The target is a bacterial TPM domain-containing protein.

Target sequence: MSGAKQFFNQQQQQEILAAIQKAESLTSGEIRLHLEDHCKGDPFQRGLALFAKLKMHTTAEKNGVLFYLAVVDHKFAIIADEGIHQKVPEGFWDAIKDGMREQFMQAEFLKGLIDGITAAGQQLGAHFPRQSNDKNELSDEISFGNEN

Starting minibinder sequence: QRERERRELEALLREVREQAERFRAEGGGDREEILRYLIRAAGEASRITSDPELKNEFYRVIAEEYGIEVFVFEFN

Predicted structure:
Amino acid sequence: MSGAKQFFNQQQQQEILAAIQKAESLTSGEIRLHLEDHCKGDPFQRGLALFAKLKMHTTAEKNGVLFYLAVVDHKFAIIADEGIHQKVPEGFWDAIKDGMREQFMQAEFLKGLIDGITAAGQQLGAHFPRQSNDKNELSDEISFGNEN
Amino acid sequence: QRERERRELEALLREVREQAERFRAEGGGDREEILRYLIRAAGEASRITSDPELKNEFYRVIAEEYGIEVFVFEFN
């Protein structure tokens, strides 16, 4: 059985989770990754629905970021909330997008995701630094879509 | 076909902008309501067109009006 849950092996999934956890240690923002096989229709609409389902719109500073990958359909999206928009310098997301696209075009999916998550975490830390009394608002686990 | 899709998309974009102003007039609006609206609007944009340039125009308006950053790409 192949699919999103087998796209990365267990060690690779742990590397992704570690990257998310490290990125979140720098910021009050939340970062999630969703993997599924197929994206019916528009990746942005699917990403928004997942953003809501994962409750990423509920952070106090509107600083949630969702990375979305349809591994069979080869579609990718990044959804970043309003609070981040107000603080992000020009070209920030373009640089992340371009770097990830370059890696994905070379089939370096693990490296692309880790680099993108790390870059997002560093910039989120610059604008929404983690405070000593911050609590983890959302789960860090990788989210998986339909298995069939 | 593309000219019809552009006209329909422009009508949708006008509605998206007007709704953003209504949400701002409500003191920013309810986050759940905004998200439900954007999901519907994204669905409508996809019904109107599959053209990447027109879809990028839609994403740009969402970022401008609602502050939600959107980056979509496909790869091989």

All structures here are computed, and the effect of each substitution is inferred from those predictions rather than measured.

Would S46G+E69P likely compromise the binder's hold on the target? Unlikely; the predicted hold stays about the same, so the starting design remains the template. Binder Ser46 only grazes target Asp42, leaving glycine little to lose. In the binder's strand, Pro69 gives up glutamate's hydrogen bond to target His85 and its contact with Trp93, but keeps the backbone bond to Ala80.

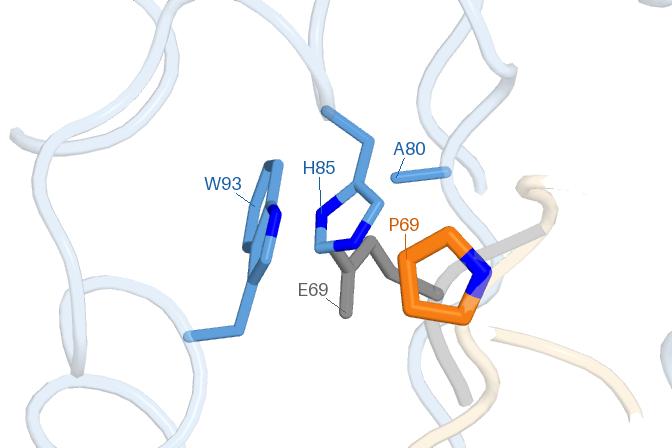
E69P beside target Ala80, His85 and Trp93, with the old side chain gray, the new one orange and target residues blue. In every panel, a dashed line is a polar contact in that particular model; some don't hold up in repeat predictions, and the text doesn't count them.

What happens to binding in the F71H+F75E variant? It likely stays put. Binder His71 trades side-chain packing against target Ile78 for a hydrogen bond to Asp94. Binder Glu75 keeps its backbone bond to target His74 but abandons the greasy pocket of Leu69, Phe104, Met105 and Phe109. The contacts do not explain why that loss costs so little.

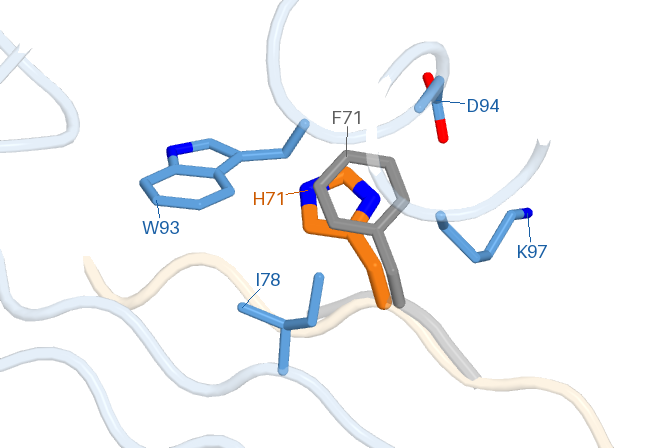
F71H with target Ile78, Trp93, Asp94 and Lys97.

Does E32D+F58H leave binding intact? No, it is predicted to impair binding. The shorter binder Asp32 still hydrogen-bonds to target His57 but no longer rests against it. Binder His58 loses phenylalanine's contact with target Phe44, and binder Ile62 also leaves that ring. A polar histidine may suit this hydrophobic cluster poorly, though either substitution could be responsible.

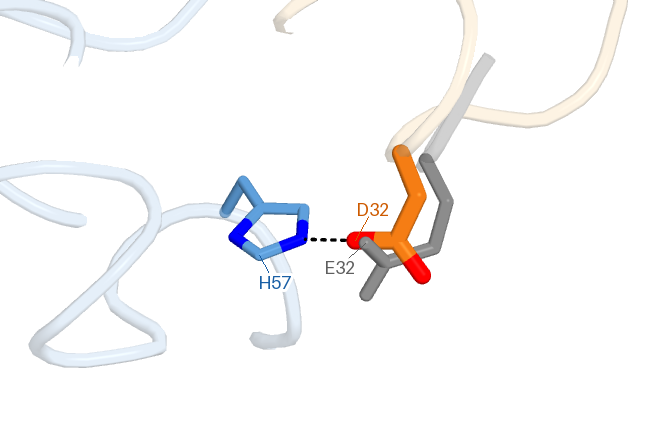
E32D next to target His57.

Does R31W+E69I improve complementarity with the target? No, predicted binding worsens sharply. Binder Arg31 forms salt bridges with target Asp81 and Glu82, whereas tryptophan merely lies against His57 and Lys62. Binder Ile69 keeps the backbone bond and packing but loses the hydrogen bond to target His85. Proline lost that bond with little effect, so suspicion falls on position 31.

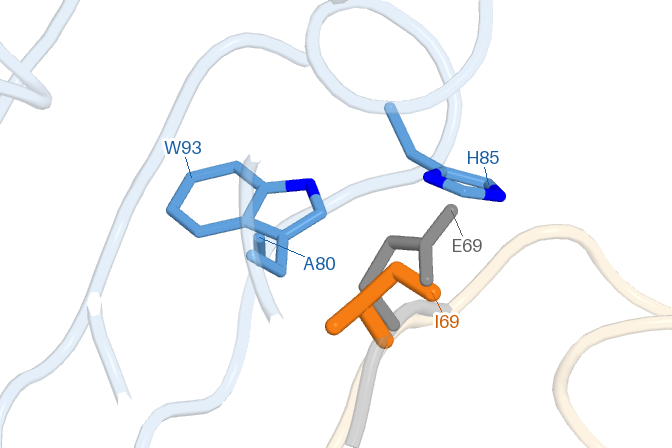
E69I with target Ala80, His85 and Trp93.

What is the expected binding outcome of R31A+E69R? Probably diminished binding. Binder Ala31 is too short and nonpolar to engage the target's acidic pair, and only brushes His57. Binder Arg69 keeps its backbone bond to target Ala80 and leans on His85, but leaves Trp93. The missing salt bridges are again a plausible cause.

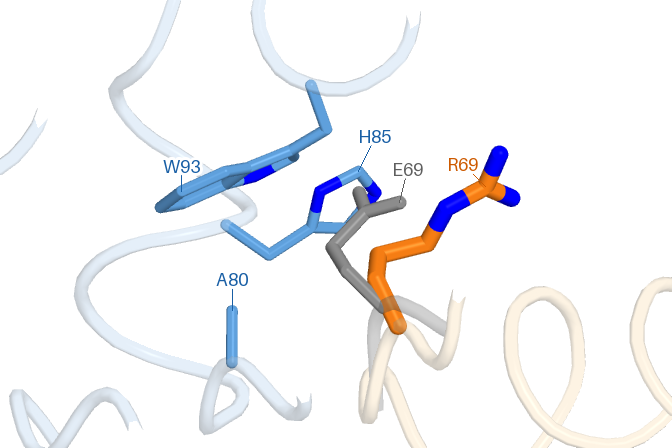
E69R with target Ala80, His85 and Trp93.

Would Y66H+E74Q likely weaken the binder's grip? Yes, it likely would. Binder position 66 hardly reaches target Glu82 with either side chain, and binder Gln74 lies against target Lys75 just as glutamate does. The contacts offer no explanation for the decline.

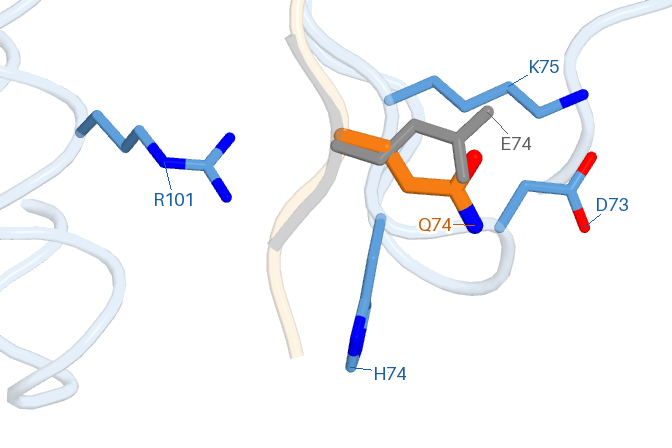
E74Q near target Asp73, His74, Lys75 and Arg101.

What happens to binding with A63L+F71Q? It likely goes up, and this variant becomes the template. Binder Leu63 is long enough to settle against target His85, which alanine scarcely reaches. Binder Gln71 keeps phenylalanine's backbone bond and its packing with target Ile78, Trp93, Asp94 and Lys97, while its amide adds a hydrogen bond to Asp94. Binder Arg31 also gains a bond to the backbone of target His57. Both substitutions could contribute.

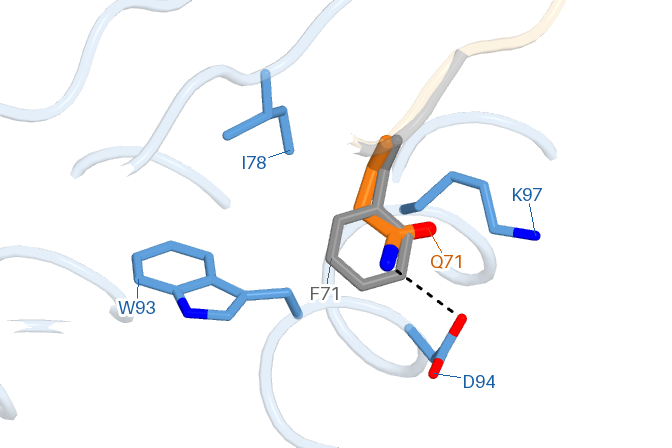
F71Q with target Ile78, Trp93, Asp94 and Lys97.

Does I68F+E74A preserve binding? Yes, predicted binding is essentially untouched. Binder Phe68 reaches target Phe51 and Asp81, where isoleucine makes only glancing contacts. Binder Ala74 leaves target Lys75, and a hydrogen bond involving the backbone links it to Arg101. These exchanges bring no clear net benefit.

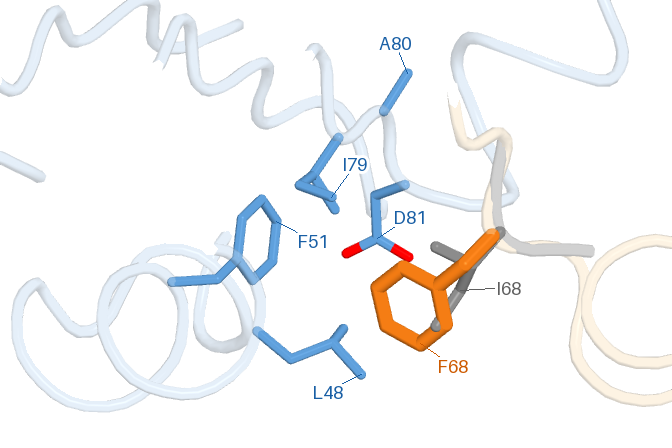
I68F among target Leu48, Phe51, Ile79, Ala80 and Asp81.

Does Y66W+F73L give a better fit to the target? No, modelled binding is much worse. Binder Leu73 keeps its backbone bond to target Phe76 but loses the ring's contacts with Met100 and Phe104. Binder Trp66 remains peripheral, yet Phe58 and Ile62 in the same helix leave target Phe44. The bulkier ring may be shifting that helix, although its effect cannot be separated from leucine's.

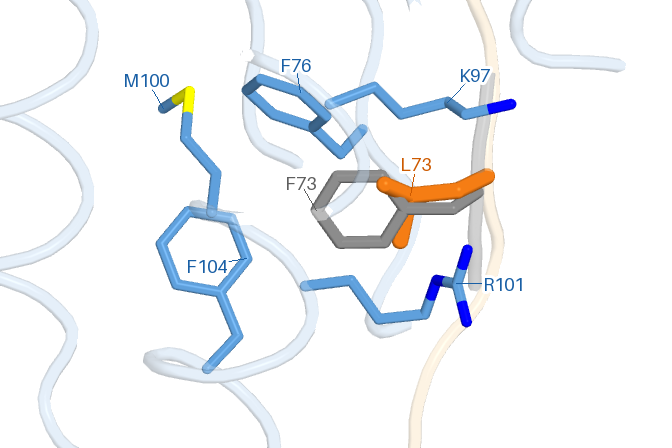
F73L with target Phe76, Lys97, Met100, Arg101 and Phe104.

What is the expected outcome of R31H+L35F? Probably unchanged binding. Binder His31 replaces the salt bridge to target Asp81 with a hydrogen bond. Binder Phe35 leaves target Ala52 and spreads across Leu48, Phe51, His57 and Asp81. A polar link to Asp81 may be enough at position 31, or the larger ring at 35 may be compensating.

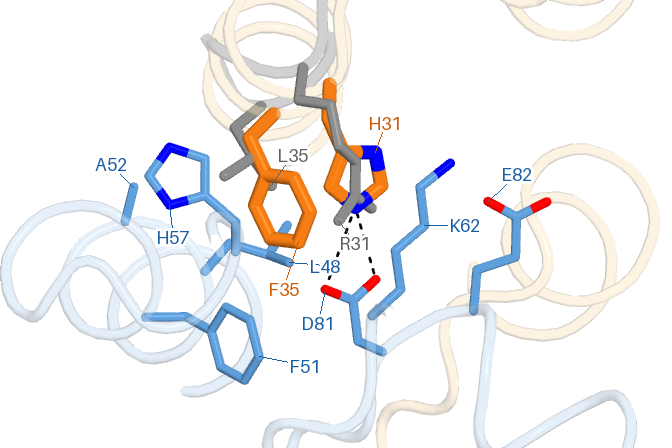
R31H+L35F with target Leu48, Phe51, Ala52, His57, Lys62 and Asp81.

Would S46Y+F73D likely compromise the hold on the target? Unlikely; the hold would probably tighten, and this variant is the new template, retaining Leu63 and Gln71. Binder Tyr46 covers target Gly41 and Asp42, where serine hardly makes contact. Binder Asp73 gives up target Met100 and Phe104 but forms salt bridges with Lys97 and Arg101. These basic neighbors plausibly offset the nearby negative charge of target Asp98. Neither substitution is tested alone.

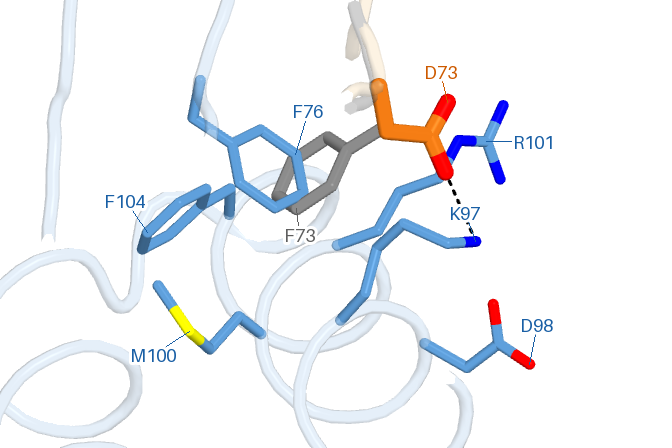
F73D with target Phe76, Lys97, Asp98, Met100, Arg101 and Phe104.

What happens to binding in the I39R+D73F variant? It likely holds steady. Binder Arg39 still contacts target Leu48 and Ala49 and keeps the hydrogen bond to Gln45. Restoring binder Phe73 exchanges the salt bridges for packing on target Met100 and Phe104. This mixed site seems to accept either chemistry, which hints that Tyr46 contributes to the earlier gain, unless Arg39 is masking a loss.

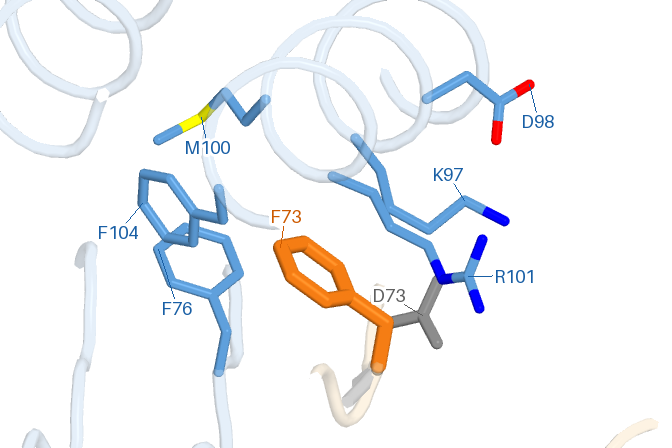
D73F with target Phe76, Lys97, Asp98, Met100, Arg101 and Phe104.

Does V70F+V72E leave binding intact? Yes, the prediction barely moves. Binder Glu72 withdraws from target Pro43 and Phe44, touching Ala77 instead. Binder Phe70 leaves target Leu48, keeps Phe44 and Ile79, and extends to Pro43 and Ala77. The larger ring may cover the hydrophobic surface that Val72 vacates.

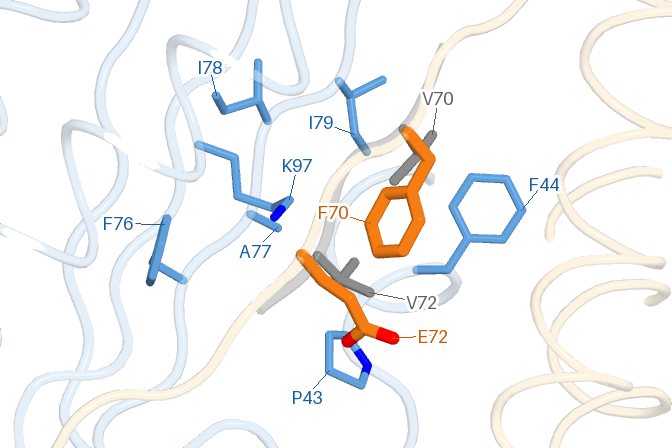
V70F+V72E near target Pro43, Phe44, Ala77 and Ile79.

Does E69P+E74K improve complementarity at the interface? No, predicted binding is about the same. Binder Pro69 packs against target Ala80, His85 and Trp93, though this time without the backbone bond. Binder Lys74 keeps glutamate's contacts with target Lys75 and Arg101 despite the reversed charge, suggesting that neither position needs an acid.

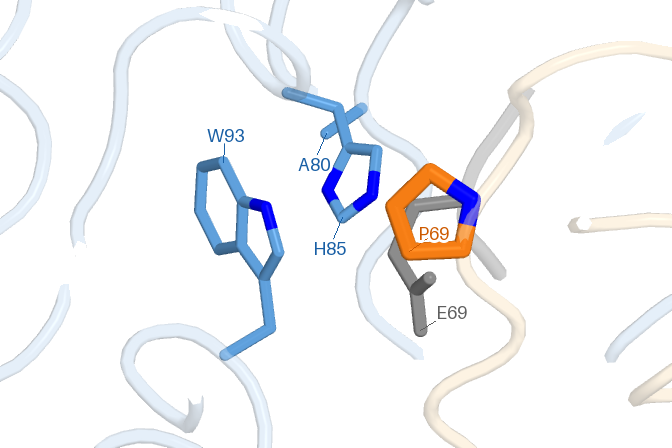
E69P with target Ala80, His85 and Trp93.

What is the expected binding outcome of F58M+Y66E? Probably greatly diminished binding. Binder Met58 makes no lasting contact with target Phe44, and Glu66, like tyrosine, only skims target Glu82. Along the same binder helix, Ile62 leaves target Phe44 and Leu63 leaves His85. The helix may be less well seated, and either substitution could be the cause.

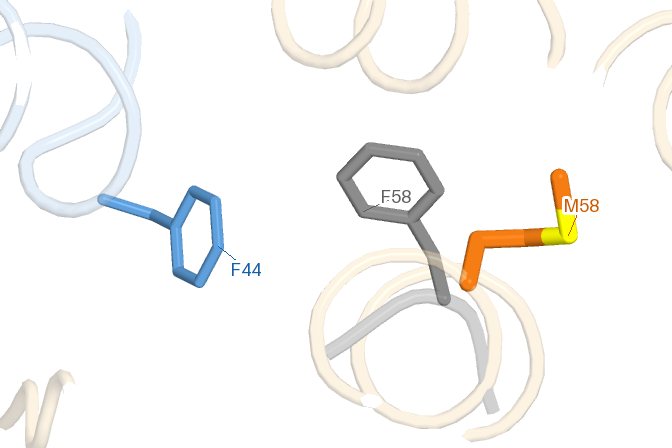
F58M beside target Phe44.

Would Y66H+G67K likely loosen the binder's hold? Yes, a looser hold is predicted. Binder His66 drifts out of contact, while Lys67 lies against target Glu82 without forming a salt bridge. Binder Phe58 and Leu63 lose target Phe44 and His85, respectively. Every variant replacing Tyr66 fares worse, suggesting a role in the binder's own structure, though losing the flexible loop glycine could also matter here.

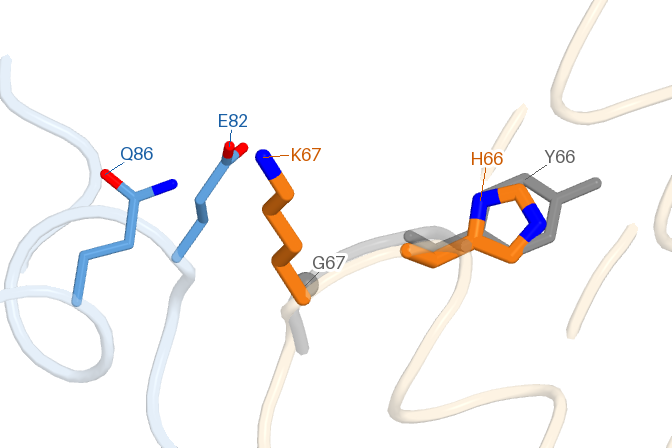
Y66H+G67K near target Glu82 and Gln86.

What happens to binding with R31L+V72E? It likely drops steeply. Binder Leu31 cannot keep arginine's salt bridge to target Asp81 or its hydrogen bond to the His57 backbone. Binder Glu72 again leaves target Pro43 and Phe44, now without Phe70 to cover them, and brings its negative charge close to target Asp42. Both changes could hurt.

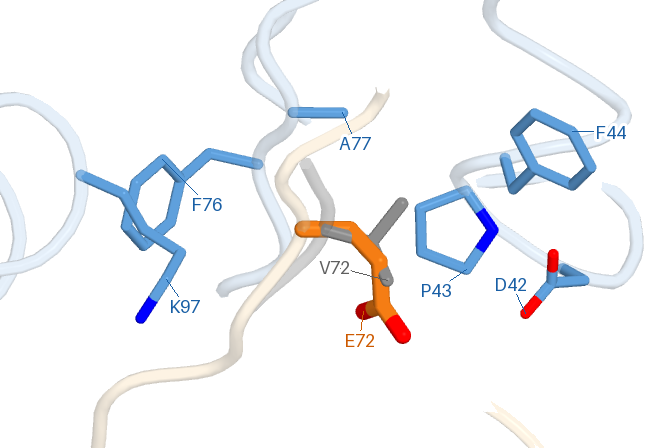
V72E near target Asp42, Pro43, Phe44 and Ala77.

Does R31W+I68M keep binding intact? No, it is expected to impair binding. Binder Trp31 again rests on target His57 and Lys62 without bonding to Asp81. Binder Met68 gains packing with target Leu48, Phe51 and Asp81, while binder Phe58 and Leu63 lose target Phe44 and His85. The added packing apparently cannot make up for these losses.

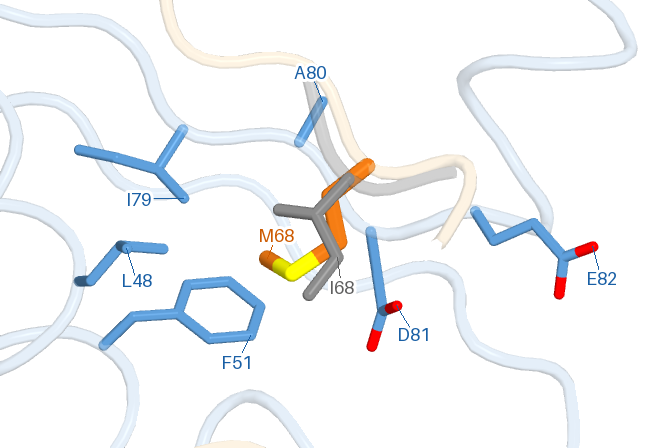
I68M near target Leu48, Phe51, Ile79 and Asp81.

Does L35I+F58L improve the fit to the target? No, computed binding is essentially unchanged. Binder Ile35 contacts target Ala52 and His57 just as leucine does. Binder Leu58 loses target Phe44, while Leu63 moves from target His85 onto that ring. Since histidine, methionine and leucine at 58 all lose Phe44, that loss alone cannot explain their different outcomes.

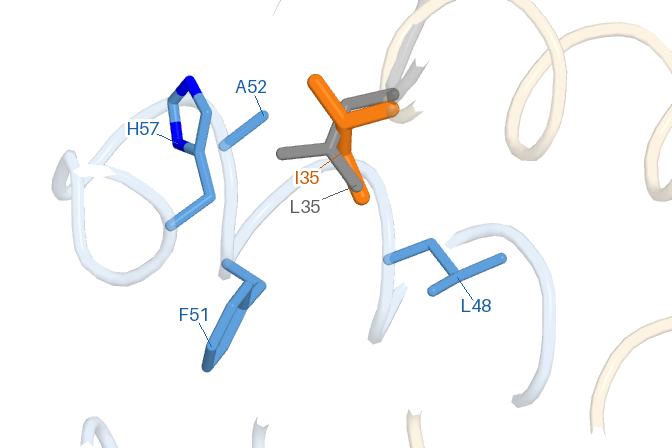
L35I with target Leu48, Phe51, Ala52 and His57.

The best design overall carries S46Y+A63L+F71Q+F73D. It is predicted to bind better than the starting design, and its interface is modelled with confidence.

Final sequence: QRERERRELEALLREVREQAERFRAEGGGDREEILRYLIRAAGEAYRITSDPELKNEFYRVILEEYGIEVQVDEFN

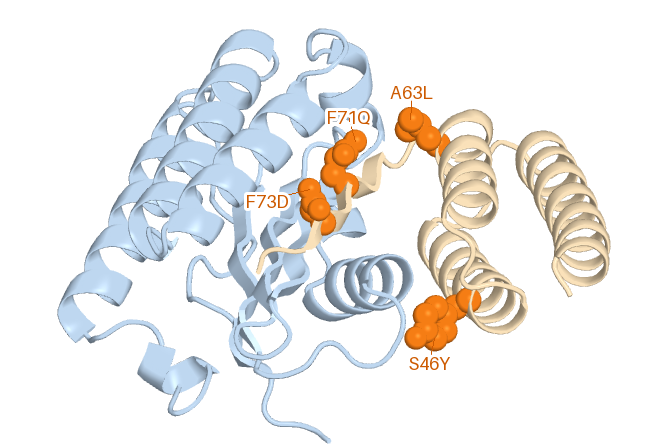
The final complex, with the target pale blue, the binder pale orange and side chains that differ from the start as orange spheres.

The predictions favor a binder whose residues 69 to 75 pair backbone to backbone with target Ala80, Ile78, Phe76 and His74. Along this strand, they favor glutamine at 71 to combine packing with a hydrogen bond toward target Asp94, and either aspartate or phenylalanine at 73, facing Lys97 and Arg101. Binder Phe75 fills a hydrophobic pocket, although one variant does without it, and positions 69 and 74 appear tolerant.

They also favor nonpolar cover around target Phe44, supplied by binder Phe58, Tyr59, Ile62, Val70 and Val72, with Leu35 and Ile39 on the adjoining surface. Leucine at 63 and tyrosine at 46 extend the interface to target His85 and Asp42. Position 31 appears to need a side chain that can bond to target Asp81, such as arginine or histidine.

The predictions discourage alanine, leucine or tryptophan at 31, replacing Tyr66, and possibly histidine or methionine at 58 or an acid at 72 without a larger residue at 70. Because every substitution is made with a partner, these preferences remain inferences.